Side-chain replacements in a nanobody directed at a Bacteroidota HMA domain

The target, an HMA domain-containing protein from Bacteroidota, is represented by this sequence: MNTLKFKSNINCTGCLSKVTPVMNDEKAIQQWDVNLEHDDRTLTVETNDLSAEEVQKIVGKVGFKAQLIED

The starting binder is a nanobody of 124 residues: QVQLQESGGGLVQAGDSLRLSCAASGRTSSIKEMGWFRQAPGKEREFVAGINWYGGSTHYADFVKGRFTISRDNVKNTVYLQMNSLKPEDTAVYYCAAFATEYRNGFRKWEIYWGQGTQVTVSS

Predicted starting complex, target first:
Amino acid sequence: MNTLKFKSNINCTGCLSKVTPVMNDEKAIQQWDVNLEHDDRTLTVETNDLSAEEVQKIVGKVGFKAQLIED
Amino acid sequence: QVQLQESGGGLVQAGDSLRLSCAASGRTSSIKEMGWFRQAPGKEREFVAGINWYGGSTHYADFVKGRFTISRDNVKNTVYLQMNSLKPEDTAVYYCAAFATEYRNGFRKWEIYWGQGTQVTVSS
């Protein structure tokens, strides 16, 4: 189980309406959340099988961007 | 679960106003965002307006152009859409949506709850 964190541009209710179905339909995503209270709109994804690039492609299909947060 | 009940739709003429209401019930403490969407015949459901439930910030689709205003009453768990200067192209079924965070198997996910919709028809 890997936890990937991204800065995102998922910033509004309409954004969530597009992102939520694609994230929930992705079987390789165990859990996900967006912190709308944080300026970075932190997208957190837990997955065994997806790379950061693959997550970026998933949100990109519905018009959003995610930048991987490295520690 | 969250249940949503819309009201306030109807038949009006271009230039008229309507106010839609959406009352939430059930596990309303999990709601983080609420909003309005609409779907005209043969078209995809599209975002109209949204409001952060506790912070009160609002977002609008570009086609709204200041004609609609979303507001909330957190005591009644109700969101409103004031629609002014209505046009025939605003004709659609208007859906209330609630965006909540839920725990499943110890994991957090977003869930969208939808109302049944209320018809708004604007004649010229």

All structures and effects on binding described here are computed, and none is measured in the laboratory. Residues are numbered sequentially along each chain, without an antibody numbering scheme.

The site on the target comprises a helical stretch from Thr13 to Asn24, strand residues including Gln31 to Val34, and the loop residues Cys12 and Leu36. The binder's CDR3 lies across both helix and strand, while CDR1, CDR2 and part of the framework gather around the start of the helix. Each round is compared with the baseline, the best design up to that point.

1. The first round makes Ala100→Thr and Phe107→Lys in CDR3. Ala100 has no stable contact, and Phe107 rests against the target's Gln31. The predicted effect is neutral, so the baseline stays. Lys107 still touches Gln31 and adds a hydrogen bond to the target's Gln30, but the binder's Arg108 loses its backbone hydrogen bond with the target's Trp32. Gain and loss may cancel.

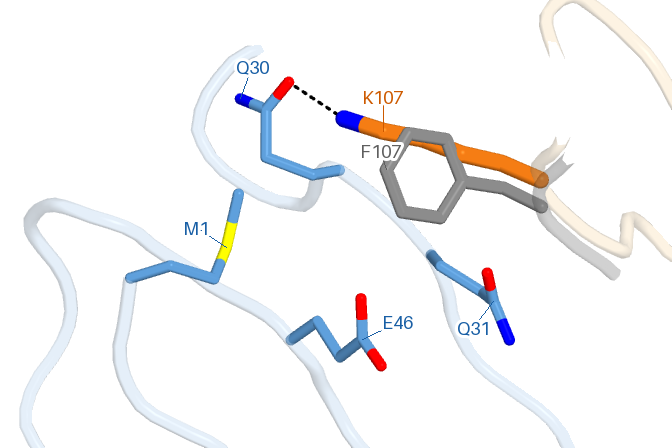
Phe107→Lys beside the target's Gln30, Gln31 and Glu46, with the old side chain gray, the new one orange and target residues blue. In every panel, a dashed line is a polar contact in that particular model; the text goes by what most predictions agree on, which may be fewer bonds.

2. Gly35→Asp in CDR1 is paired with Ile51→Leu in CDR2; both original residues only graze the target's Thr13. The predicted effect is strongly negative, and the pair is discarded. No reliable pose emerges. Position 35 usually lies in the nanobody's sheet, where a charged side chain may be hard to accommodate, although the two replacements cannot be separated.

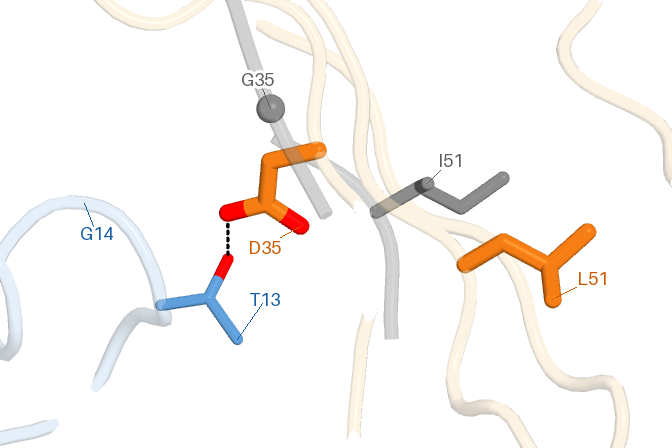
Gly35→Asp and Ile51→Leu near the target's Thr13 and Gly14.

3. This round combines Lys32→Gln in CDR1 with Phe99→Leu and Ile112→Met in CDR3. Lys32 has no lasting contact, Phe99 lies against Thr13, Leu16 and Ser17 of the target helix, and Ile112 meets its Thr20. The predicted effect is positive, and all three enter the baseline. The pose shifts: Leu99 adds Thr20 to its partners, Met112 spans Ser17, Thr20 and Pro21, and Gln32 brushes Thr13. In the framework, Phe47 trades the target's Thr13 for Lys18, and Phe37 leaves Ser17. A smaller residue at 99 and a more flexible one at 112 plausibly fit the helix more closely.

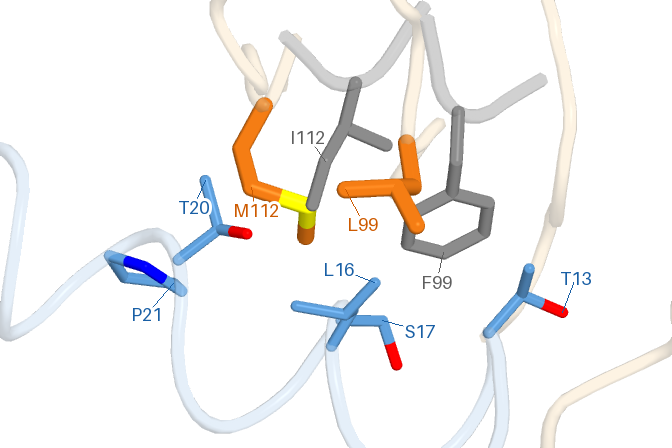
Phe99→Leu and Ile112→Met against the target's Thr13, Leu16, Ser17, Thr20 and Pro21.

4. Next come Glu33→Asp in CDR1, Leu99→Arg and Phe107→Tyr. The binder's Glu33 hydrogen-bonds to the target's Thr13 and Gly14 backbone, Leu99 covers the helix, and Phe107 touches the target's Gln31. The round has a large negative predicted effect and is not retained. The complex cannot be modelled with confidence. Arginine would bring a long, charged side chain into an uncharged patch, and aspartate may be too short for the bonds that glutamate makes.

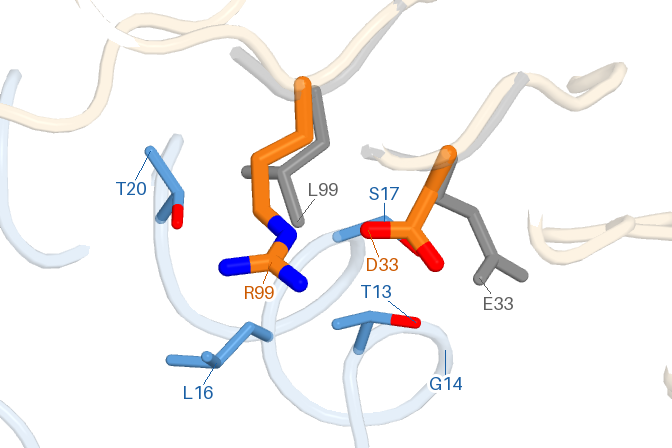
Leu99→Arg and Glu33→Asp, superimposed on the baseline pose, with the target's Thr13, Gly14, Leu16, Ser17 and Thr20.

5. Asn52→Asp in CDR2 accompanies a return of Ala100→Thr and Phe107→Lys. Asn52 hydrogen-bonds to the target's Thr13, Ala100 has no regular partner, and Phe107 sits on the target's Gln31. Here the predicted effect is positive, and the baseline takes all three. Asp52 keeps the hydrogen bond, Lys107 forms a salt bridge with the target's Glu46, and the backbone of Arg108 bonds to Gln31. Since the CDR3 pair was neutral in round 1, aspartate may be contributing as a stronger hydrogen-bond acceptor, but the baseline has also changed since then.

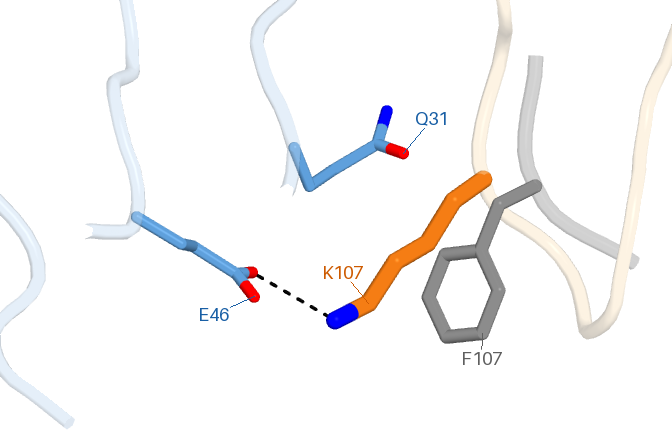
Phe107→Lys with the target's Gln31 and Glu46.

6. Three CDR3 replacements follow: Leu99→His, Arg108→Lys and Glu111→Asp. Leu99 lies on the helix, and Glu111 is at the fringe of the target's Thr20 and Asn24. Arg108 forms salt bridges with the target's Asp33 and Glu37 and hydrogen bonds with its Gln31 and Val34. The predicted effect is sharply negative, leaving the baseline unchanged. No dependable pose is found. Lysine preserves the charge but lacks arginine's spread of hydrogen-bond donors, and polar histidine may suit the helix poorly.

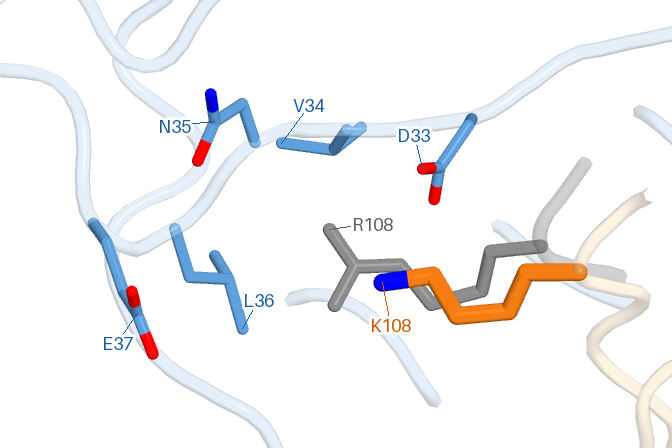
Arg108→Lys alongside target residues Asp33 to Glu37.

7. The replacements are Asp52→Ser, Leu99→Pro and Glu111→Tyr. Asp52 bonds to the target's Thr13, Leu99 contacts Thr13, Leu16 and Thr20, and Glu111 makes only marginal contact. With a strongly negative predicted effect, the variant is set aside. Its placement on the target is uncertain. Proline could distort the base of CDR3, and the shorter serine may not reach Thr13.

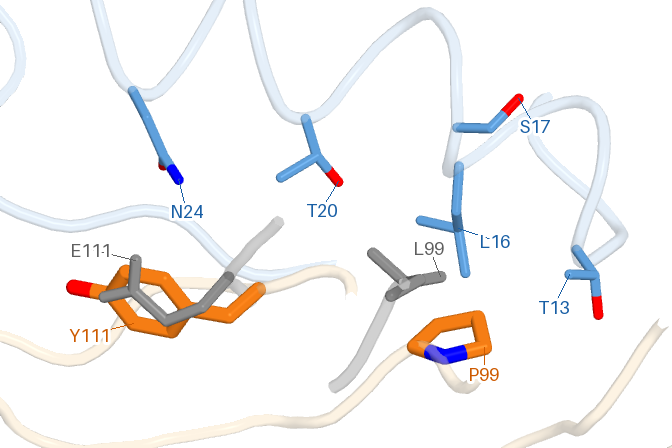
Leu99→Pro and Glu111→Tyr near the target's Thr13, Leu16, Ser17, Thr20 and Asn24.

8. Glu33→Phe and Leu99→Met are made with Trp110→Glu in CDR3. Glu33 and Leu99 both meet the target's Thr13. Trp110 lies against the target's Leu16, Thr20 and Trp32 and hydrogen-bonds with its Asn24 and Asp33. The predicted effect is negative by a wide margin, and nothing is kept. The model settles on no credible pose. Glutamate at 110 is a likely cause, because it removes a large ring bridging helix and strand and puts a negative charge near the target's Asp33. The round therefore says little about methionine at 99.

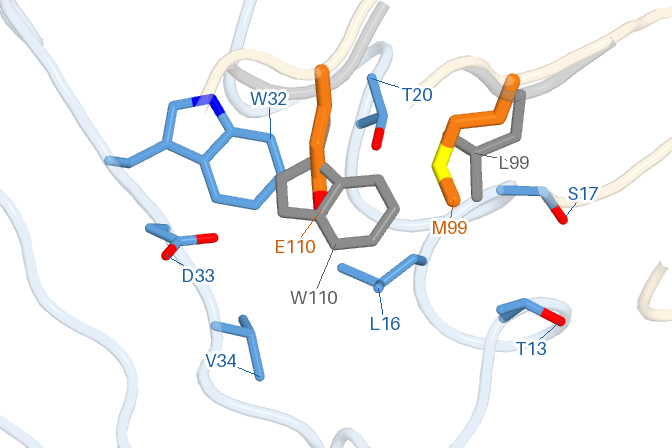
Trp110→Glu and Leu99→Met, overlaid on the baseline pose, with target residues including Leu16, Thr20, Trp32 and Asp33.

9. This round joins Glu33→Leu with Tyr54→Ser in CDR2. Glu33 hydrogen-bonds to the target's Thr13 and Gly14, whereas Tyr54 has no consistent contact. The pair has a positive predicted effect and is carried forward. Leu33 packs against the target's Thr13 and Ser17, and Ser54 remains without a partner. The glutamate's hydrogen bonds are evidently dispensable, perhaps because leucine covers the threonine without the cost of removing water from a charge. A contribution from Ser54 cannot be excluded.

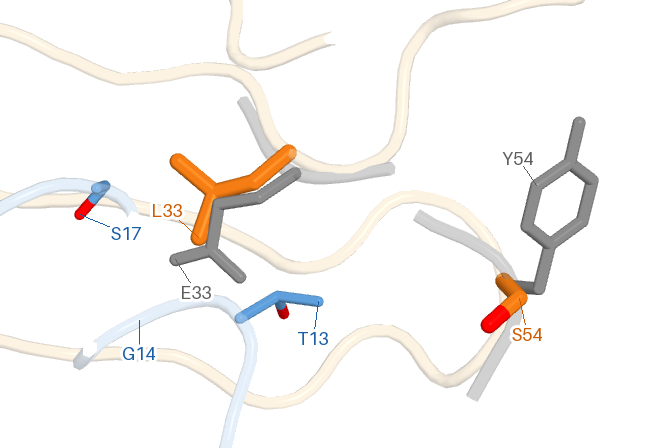
Glu33→Leu and Tyr54→Ser, with the target's Thr13, Gly14 and Ser17.

10. Leu33→Arg, Asp52→Ser and Arg108→Phe alter both residues 33 and 52, which engage the target's Thr13, and the arginine that pairs with its Asp33 and Glu37. The predicted effect is heavily negative, so the baseline stands. There is no trustworthy pose to inspect. Phenylalanine cannot form salt bridges, and arginine at 33 may crowd the start of the helix.

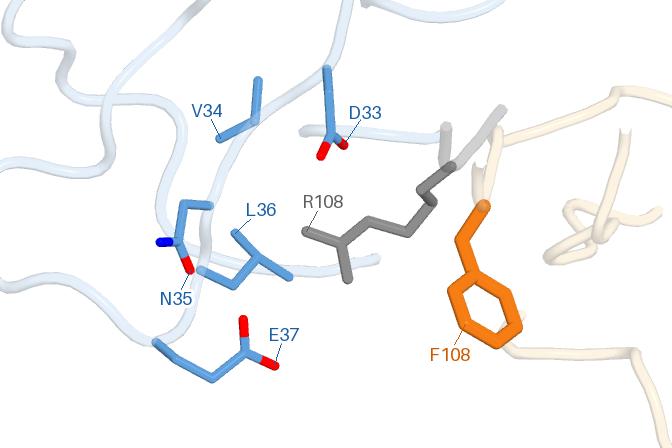
Arg108→Phe, placed on the baseline pose, beside target residues Asp33 to Glu37.

11. Gly55→Ser in CDR2 and Thr101→Leu in CDR3 change two residues with no persistent target contact. The predicted effect is positive, and both join the baseline. Neither new side chain engages the target. Elsewhere, the binder's His59 gains contact with the target's Cys12, and Lys107 loses its salt bridge to Glu46. These contacts do not clearly explain the gain, which may arise from loop conformation.

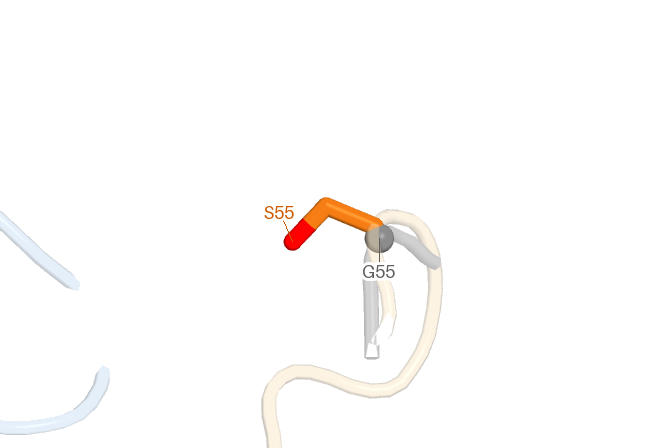
Gly55→Ser, with no target residue near enough to be drawn.

12. Leu33→Val and Leu99→Ile act on two leucines that share the target's Thr13, with Leu99 also covering Leu16, Ser17 and Thr20. The predicted effect is strongly negative, and both leucines stay. Val33 still touches Thr13, but Ile99 does not, and the binder's Met112 loses Ser17. New contacts from the binder's Phe47 and Asp52 do not compensate. Both replacements branch closer to the backbone than leucine, suggesting that shape matters here as well as hydrophobicity.

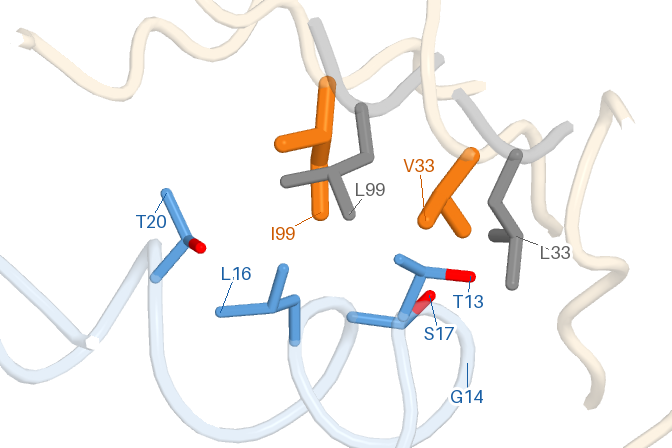
Leu99→Ile and Leu33→Val against the target's Thr13, Gly14, Leu16, Ser17 and Thr20.

13. Gln32→Leu and Met112→Ile are combined with Asn105→Gly in CDR3. The binder's Gln32 skims the target's Thr13, Asn105 has no stable partner, and Met112 lies along Ser17, Thr20 and Pro21. The predicted effect is negligible, and the baseline is retained. Ile112 gives up Ser17 but holds the other two contacts, while Leu32 and Gly105 remain peripheral. Position 112 thus appears to tolerate either aliphatic side chain.

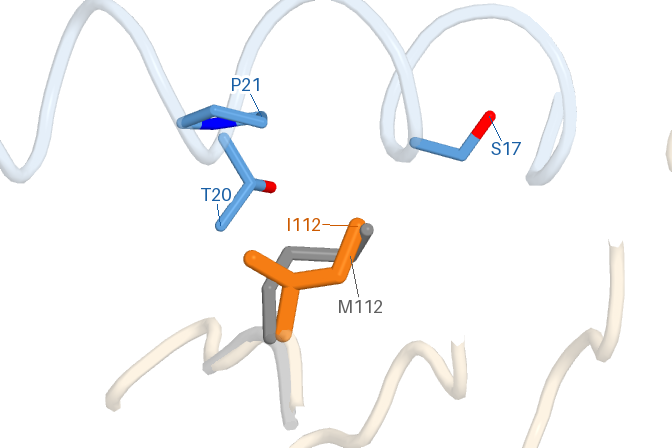
Met112→Ile beside the target's Ser17, Thr20 and Pro21.

14. Leu99→Phe, Thr100→Ala and Met112→Ile restore three starting residues. Leu99 and Met112 together cover the target helix from Thr13 to Pro21, and Thr100 has no steady partner. A large negative effect is predicted, and the reversions are dropped. The pose moves, Phe99 misses Thr20, Ile112 misses Pro21, and the binder's Asp52 loses its hydrogen bond to Thr13. Because Ile112 was tolerated in round 13 and position 100 makes no lasting contact, the bulkier ring at 99 is the most probable cause.

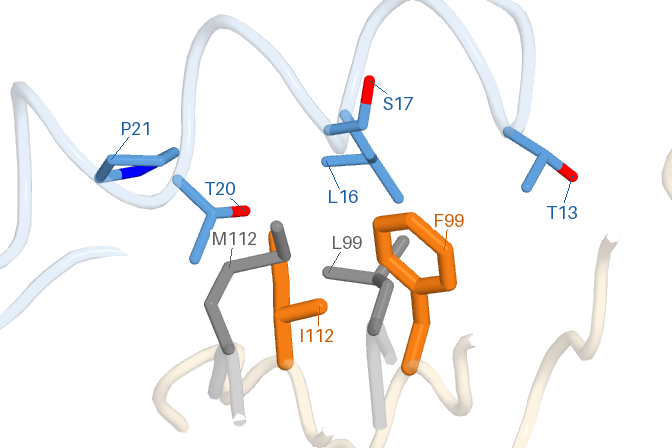
Leu99→Phe and Met112→Ile with the target's Thr13, Leu16, Ser17, Thr20 and Pro21.

15. Asp52→Met and Leu99→Gly replace a hydrogen-bond partner of the target's Thr13 and the side chain spanning Thr13 to Thr20. The predicted effect is again strongly negative, and neither is adopted. Gly99 has no sustained contact, and Met52 meets the target's Leu36 instead of Thr13. The binder shifts, and its Arg108 no longer packs against the target's Asp33. Losing both holds on the helix probably allows this rearrangement.

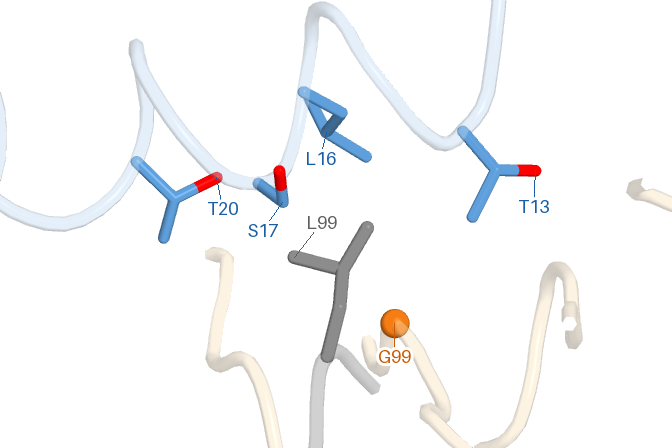
Leu99→Gly facing the target's Thr13, Leu16, Ser17 and Thr20.

16. Gln32→Glu and Met112→Tyr change a residue at the margin of the target's Thr13 and one resting on its Ser17, Thr20 and Pro21. For this pair the predicted effect is severely negative, and the baseline is unaltered. No convincing pose results. A rigid aromatic ring may not fit where methionine and isoleucine do, though the added charge at 32 could also be responsible.

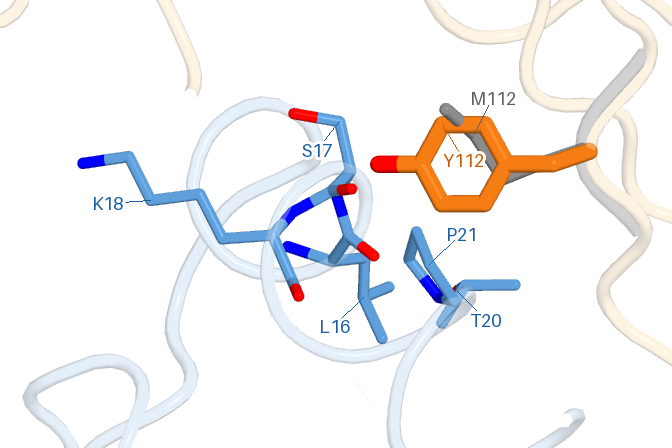
Met112→Tyr, superimposed on the baseline pose, with target residues Leu16 to Lys18, Thr20 and Pro21.

The best design is the baseline established in round 11, which accumulates the replacements of rounds 3, 5, 9 and 11. Its predicted effect relative to the start is strongly positive, and its interface is modelled with confidence.

Its sequence is: QVQLQESGGGLVQAGDSLRLSCAASGRTSSIQLMGWFRQAPGKEREFVAGIDWSSGSTHYADFVKGRFTISRDNVKNTVYLQMNSLKPEDTAVYYCAALTLEYRNGKRKWEMYWGQGTQVTVSS

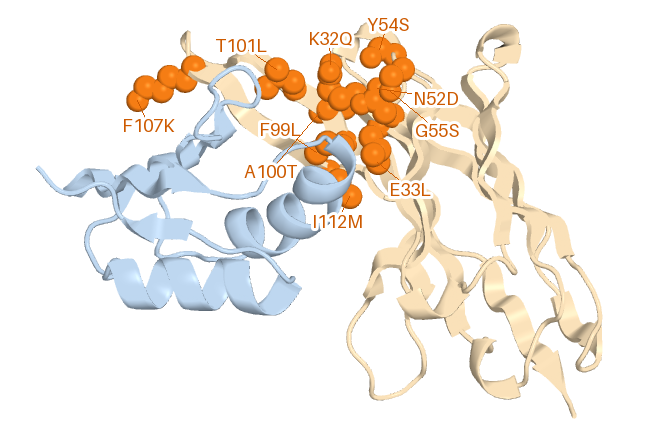
The final complex, with the target pale blue, the binder pale orange and side chains that differ from the start as orange spheres.

Against this target, the predictions favor aliphatic side chains along the helix. Leucine at binder position 99 covers the target's Thr13, Leu16, Ser17 and Thr20, and methionine at 112 extends the coverage to Pro21, with isoleucine an apparent alternative. Thr13 is best served by leucine at 33 together with a hydrogen-bonding residue at 52, aspartate in the best design. On the strand side, the predictions favor keeping Arg108 for its salt bridge to the target's Asp33 and its bond to the Val34 backbone, and Trp110 for its packing against Leu16, Trp32 and Leu36. The binder's Phe47, His59 and Trp114 complete the interface, although none is varied here.

The predictions disfavor designs with charged, aromatic or very small residues at 99, branching near the backbone at 33 and 99 together, tyrosine at 112, aspartate at 35, serine or methionine at 52, or the loss of Arg108 or Trp110. Every round changes more than one residue, so these preferences are inferred from combinations and are firmest where several rounds agree, as at position 99.